# Designing a minibinder for RimM

The target is the bacterial ribosome maturation factor RimM.

Target sequence: MNSSEFLCVGKIVGIHGIRGTVRVYSHSGDIAEFSQGNTLFLRGPKGDERVCTIEWCKPHGRHFLLGALELDSREQAAAVVGYELFALRASLPPLEDDTYYWDDLIGLAVFDKKTLLGRITSIIPTPGNDVYVVTDADTGKETLVPALKSVVGHIDLAAGTMQVSLPESL

Starting minibinder: MYIRITNNSEEELLAAAKIKLQEIEEEMKESSYKGSNSEFSEEDIRELEKEKERLYRIMKQLLRWSKAQ

Predicted starting complex, target first:
């Protein structure tokens, strides 16, 4: 499910109750990605794939609670904990300017001038701007890049790159 | 909420980072209550601690950057 037609939108992180409800971490935090009636594609750690039809979704702390037609019991919900959730790109709302899907940013090679800082491995959400965690694969060093126009320059999704200008760079 | 790149200042992001840190600290307090529900696993707690440390680091960097200007 890693084609350009699909986007990873979240992960099942636990169960809730006895009727098959799952707790979902959403990468975007946008409940519209989990609209009733939409198809959700699940991929487990062993590469097994399942398909669910969303019955309902609601906020619950830092997660969403989600019910699906195919998940009817605690045992069925438990079986999919740890699964990644994918949606068809065409089923998602259009993006505003200077906005990006989480899945499109993860893995980008981040450069300050000609220096490769690493790849985006995680994104920290805040009420204002997000912070990209850029990890050097060789050393494990993390560089934190704020998502500010004064710092983030050109993003080339086709090339898989992001240009940044950090004040401390030499 | 999609990931946005904005014209906000370093000072505005510093304020947002403080709010996020406070939210994480409140969530961690509630998860440590004896007899709490199973909303947070040990892995969830480790991820929150890591996120807190990263927030401290970016706040320190933003403060340095605003002073250098």
């Amino acid at each position: 499910m890693n084609s350009s037609e699909f986007l990873c939108v979240g992960k099942i992180v636990g169960i809730h109750g006895i009727r098959g409800t799952v707790r979902v971490y959403s990468h975007s935090g946008d409940i519209a990605e989990f609209s009733q009636g939409n198809t959700l594609f699940l991929r487990g750690p062993k590469g097994d794939e399942r398909v669910c039809t969303i019955e309902w979704c609601k906020p619950h702390g830092r997660h969403f609670l989600l019910g699906a037609l195919e998940l009817d019991s605690r045992e069925q919900a438990a079986a999919v904990v740890g699964y990644e959730l994918f949606a068809l790109r065409a089923s998602l709302p259009p993006l505003e300017d200077d906005t990006y899907y989480w899945d499109d940013l993860i893995g980008l090679a981040v450069f300050d001038k000609k220096t490769l800082l690493g790849r985006i491995t995680s994104i920290i959400p805040t009420p204002g701007n997000d912070v990209y965690v850029v990890t050097d694969a060789d050393t494990g060093k993390e560089t934190l890049v704020p998502a500010l126009k004064s710092v983030v320059g050109h993003i080339d999704l086709a090339a898989g790159t992001m240009q940044v200008s950090l004040p401390e760079s030499l | 909420m999609y990931i946005r790149i904005t014209n906000n200042s370093e000072e505005e992001l510093l304020a947002a980072a403080k709010i996020k840190l406070q939210e994480i600290e409140e969530e961690m307090k509630e998860s440590s209550y004896k007899g709490s529900n199973s909303e947070f696993s040990e892995e969830d707690i480790r991820e929150l601690e890591k996120e807190k440390e990263r927030l401290y680091r970016i706040m320190k960097q933003l403060l340095r950057w605003s002073k250098a200007q």

Every structure and binding outcome here comes from computation, and none has been measured.

1. Variant I3L/R57Y has lower predicted affinity than the starting design, our first incumbent. The binder's strand residue 3 keeps its backbone hydrogen bond to target Y100 but loses contact with Y132. In the second helix, tyrosine still meets target L144 but gives up arginine's salt bridge and hydrogen bond to E142. Either loss could matter.

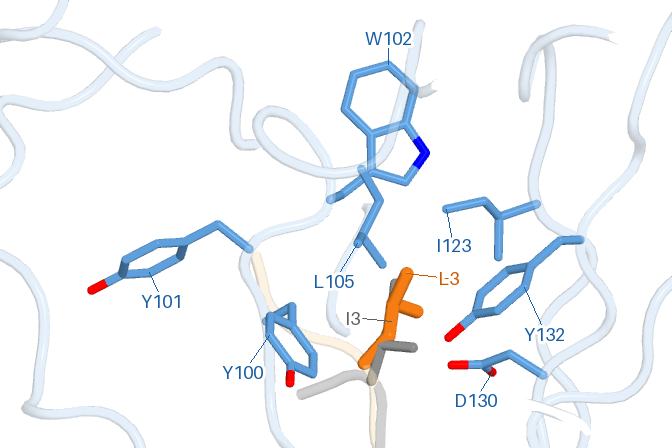
I3L near target Y100, W102 and Y132, with the old side chain gray, the new one orange and target residues blue. Throughout, dashed lines are the polar contacts of just the one model drawn; the text follows the consensus of the predictions, so the two can differ.

2. A16R/L48N appears to impair predicted binding. Arginine in the first helix stays against target P127 and adds a hydrogen bond to its backbone, while asparagine in the second helix loses leucine's faint contact with target R62. These small changes do not explain the drop.

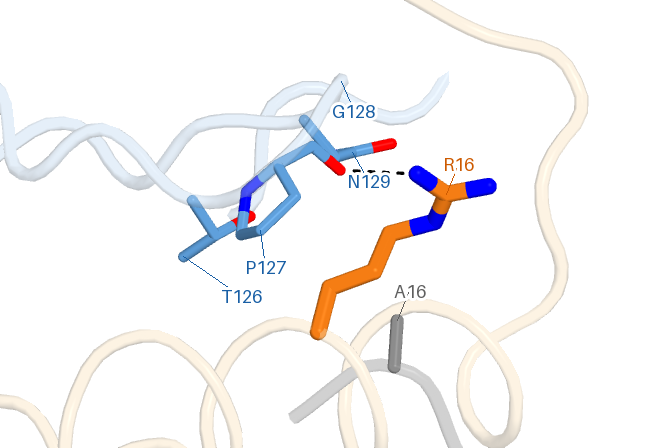
A16R beside target T126, P127, G128 and N129.

3. The modelled interaction between the target and the R4P/T6S variant is essentially unaffected. Proline only grazes target T99, where the strand's arginine rested. Serine, in the following loop, keeps hydrogen bonds to target N129 and K149 but loses the backbone bond to A147. The incumbent stays.

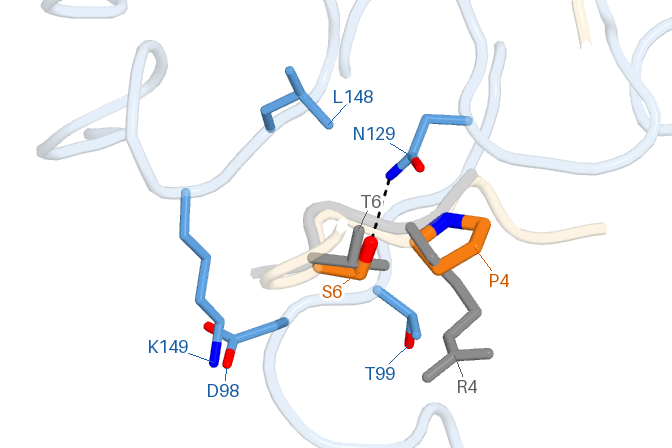
R4P/T6S near target D98, T99, N129 and K149.

4. Variant F40W/R54L has higher predicted affinity than the incumbent. The larger ring at loop position 40 lies against target R62, which phenylalanine only brushed. Leucine in the second helix keeps hydrophobic contact with target I124 and L144 but loses V133 and the E142 salt bridge, which binder K50 takes over. Both edits carry forward, their contributions unresolved.

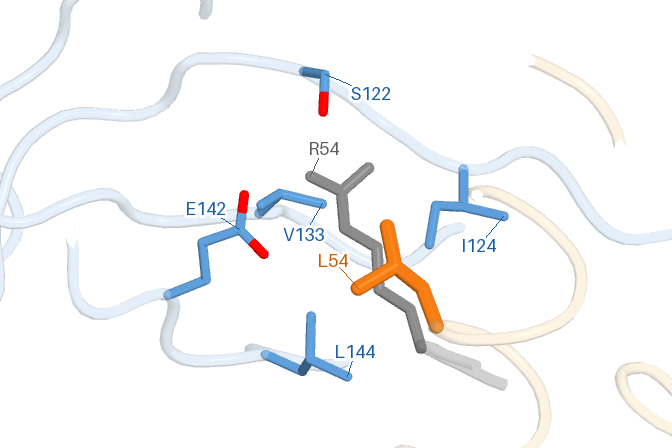
R54L among target I124, V133, E142 and L144.

5. I5V appears to have no real effect on predicted binding. Just past the binder's strand, valine loses contact with target Y100 but keeps A147, L148, K149 and V152, along with the backbone bond to D98. A smaller branched hydrophobe seems sufficient here, though the incumbent retains isoleucine.

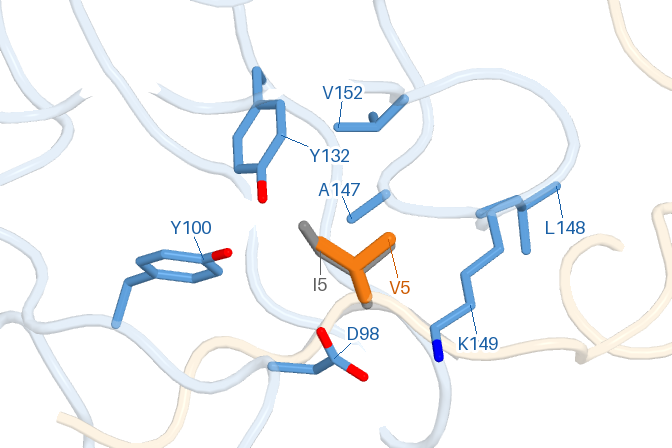
I5V near target Y100, A147, L148 and V152.

6. The computed interaction with the M1Q/A16E variant is about the same. Glutamine at the binder's N-terminus loses methionine's backbone hydrogen bonds to target S28. Glutamate keeps alanine's contact with target P127 and also reaches G128. The changes may be minor or may offset each other, and neither is kept.

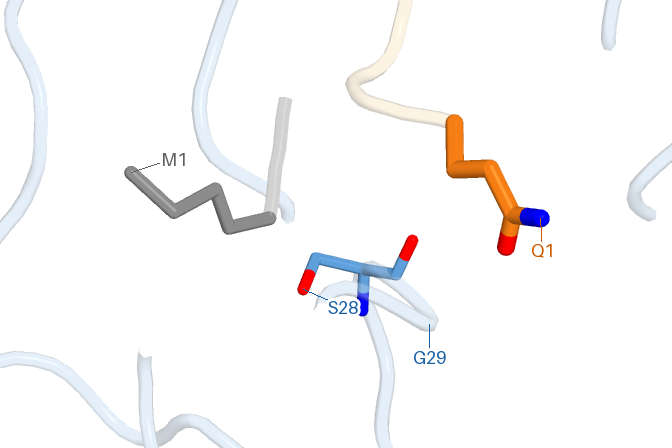
M1Q near target S28 and G29, with the old binder laid onto the new pose.

7. Variant I3S/N8V has lower predicted affinity than the incumbent. Serine trades hydrophobic contacts with target W102, L105 and I123 for hydrogen bonds to D130 and Y132. Valine at loop position 8 touches target N129 but cannot make asparagine's side-chain hydrogen bond. This design cannot separate the two effects.

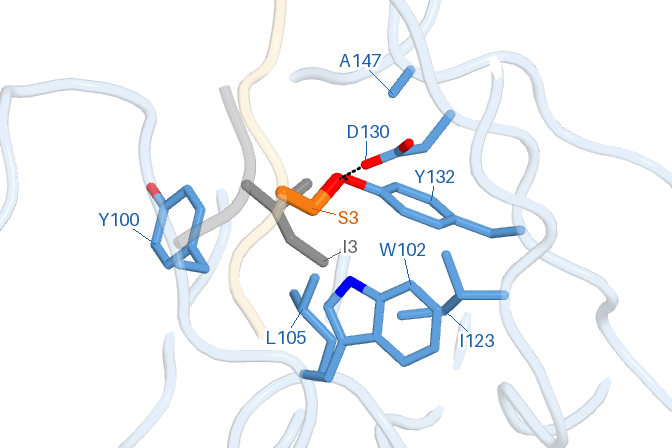
I3S among target W102, L105, D130 and Y132.

8. L48W/R64T appears to impair predicted binding. Both sit in the second helix, where leucine had settled against target R62. Tryptophan meets target Y25 instead, and threonine loses arginine's slight contact with S169. Binder M1 and E39 also lose backbone hydrogen bonds, so the bulky ring may be shifting the pose.

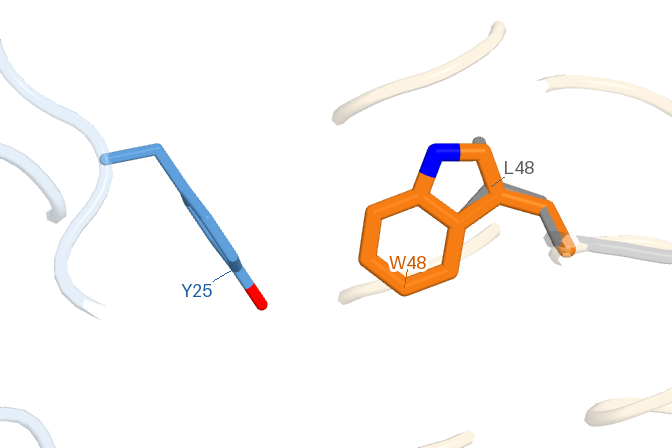
L48W beside target Y25, with the old binder laid onto the new pose.

9. The modelled interaction with the K20I variant suffers badly, and no reliable bound arrangement emerges. In the first helix, lysine lay along target P125 and T126, despite the nearby positive charge of R62. A long, flexible side chain may fit this spot better than a short, branched one.

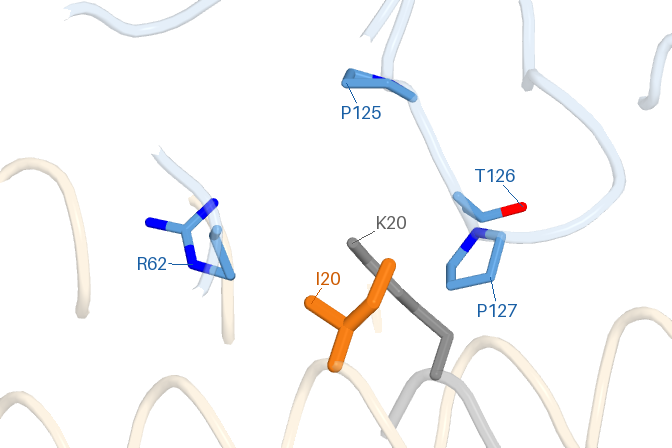
K20I near target R62, P125, T126 and P127.

10. Variant I5Q/N8W has far lower predicted affinity, and its placement is uncertain. Glutamine puts a polar group where isoleucine nestled among target Y100, L148 and V152. Tryptophan replaces the asparagine that bonded to target N129. Either change could plausibly disrupt this loop's fit.

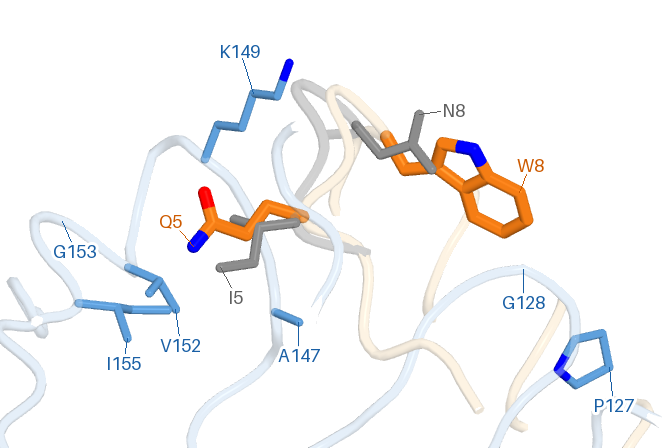
I5Q/N8W near target P127, G128, A147, K149 and V152.

11. I3S/K20R appears to impair predicted binding. Serine again swaps hydrophobic contacts for hydrogen bonds to target D130 and Y132. Arginine moves from lysine's place on target P125 and T126 to P127, still close to positive R62. Binder L13 and I19 lose their contacts with target L148 and P127, respectively, hinting at a disturbed first helix.

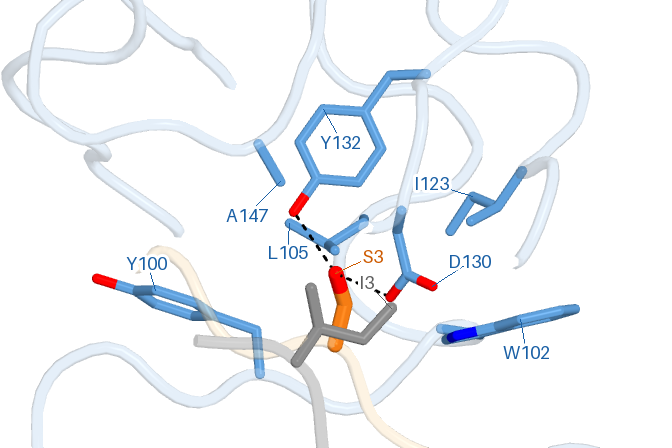
I3S near target Y100, W102, D130 and Y132.

12. The computed interaction with the A17K variant suffers greatly, leaving no trustworthy pose. This alanine in the first helix only skimmed target T126. Light contact need not mean spare room, and lysine may simply be too large for the gap.

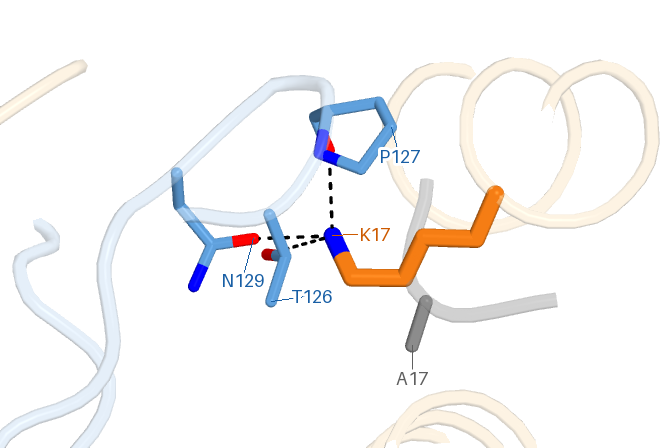
A17K beside target T126, P127 and N129.

13. Variant L54Y/R64Y has higher predicted affinity than the incumbent. Y54 keeps target I124 and L144, regains V133 and hydrogen-bonds to E142, as binder K50 loses its salt bridge there. A ring with a hydroxyl seems suited to this mixed surface. Y64 rests against target S169 and L170, where arginine only grazed S169, and binder K60 and W65 gain contacts with the same tail. Both edits carry forward and share the credit.

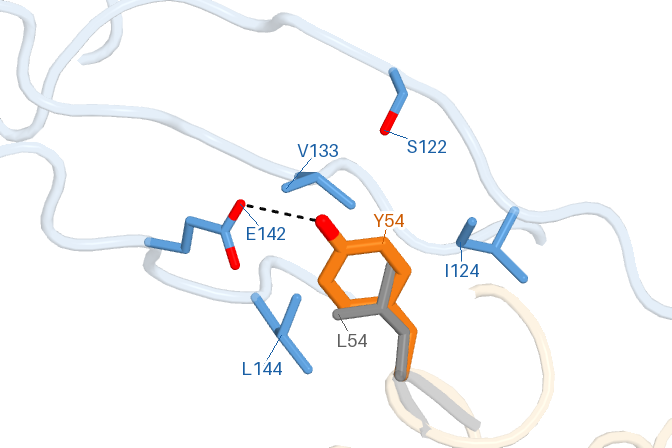
L54Y among target I124, V133, E142 and L144.

14. T6S/N8Q appears to impair predicted binding. Serine preserves threonine's hydrogen bonds to target N129 and K149. The longer glutamine touches target G128 and N129, shifting its hydrogen bond to the N129 backbone. Since T6S was tolerated alongside R4P, N8Q is the likelier culprit, though it is not tested alone.

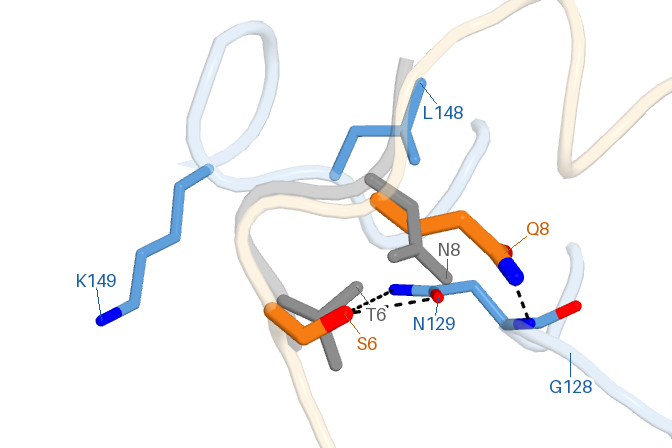
T6S/N8Q near target G128, N129, L148 and K149.

15. The modelled interaction with the I5V/N7D variant is largely unaffected. Valine again loses only target Y100. Aspartate at loop position 7 remains as marginal to target K149 as asparagine was, so the opposite charges form no salt bridge. The incumbent stays.

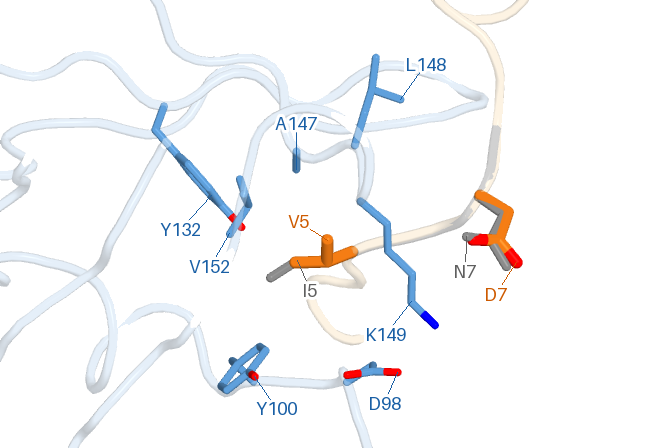
I5V/N7D near target D98, Y100, K149 and V152.

16. Variant M1Y/W65V has far lower predicted affinity. The N-terminal tyrosine still bonds to target S28 through its backbone and adds E33. Near the end of the second helix, valine keeps only target P167, losing tryptophan's contacts with P146 and L166 and its hydrogen bond to the E168 backbone. Removing that broad ring is the more plausible cause, although both edits are present.

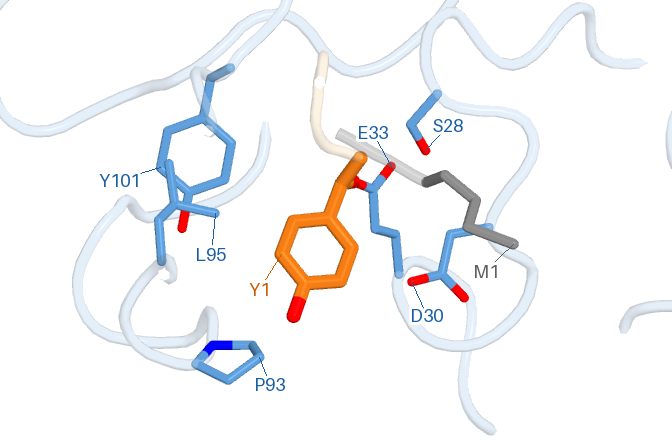
M1Y near target S28, D30, E33 and Y101, with the old binder laid onto the new pose.

17. I3S appears to improve predicted binding. Serine keeps the backbone bond to target Y100 and exchanges contacts with W102, L105 and I123 for hydrogen bonds to D130 and Y132. Binder M1 now lies against target W102 and bonds to its backbone, perhaps compensating for the missing isoleucine. The edit is kept. Its earlier setbacks may reflect N8V and K20R, though that incumbent also lacked Y54 and Y64.

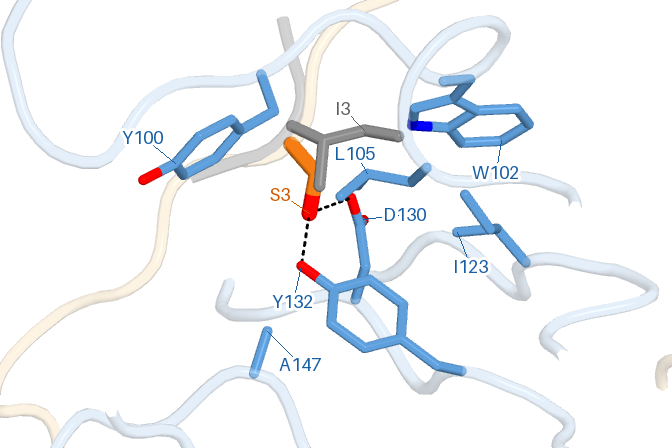
I3S among target Y100, W102, D130 and Y132.

The best design overall carries I3S/F40W/R54Y/R64Y relative to the start. Its predicted binding is far better, and its interface is modelled with confidence.

Final sequence: MYSRITNNSEEELLAAAKIKLQEIEEEMKESSYKGSNSEWSEEDIRELEKEKEYLYRIMKQLLYWSKAQ

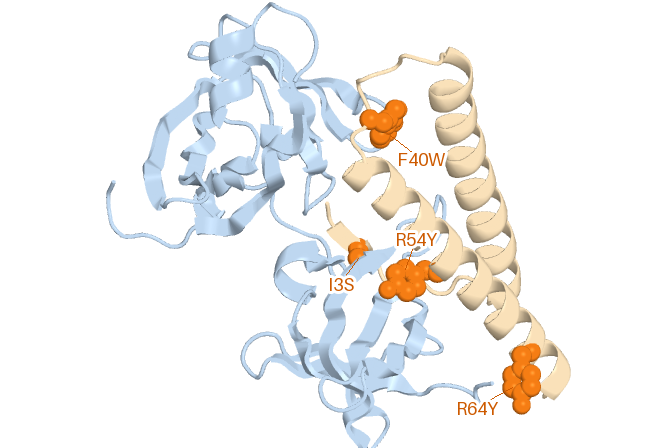
The final complex, with the target pale blue, the binder pale orange and side chains that differ from the start as orange spheres.

For RimM, the predictions favor a binder whose N-terminal strand and loop form backbone hydrogen bonds with target D98, Y100, A147 and K149. Position 3 benefits from a serine that reaches target D130 and Y132, at least in the final background. Position 5 suits isoleucine or valine against target L148 and V152. T6 and N8 bond to target N129, and every design that replaces N8 falls back, though always with a second edit present.

In the first helix, the predictions favor small A17 and flexible K20 beside target P125 to P127. Lysine at 17 and isoleucine at 20 are the clearest edits to avoid.

Elsewhere, they favor aromatic side chains, although these were tested only in paired edits: W40 against target R62 and H63, Y54 across I124, V133, E142 and L144, and Y64 and W65 along the target's C-terminal tail. R57 is worth keeping for its salt bridge to target E142, as is L48 beside target R62. Paired results also argue against shrinking W65, making position 5 polar or putting tryptophan at 8 or 48.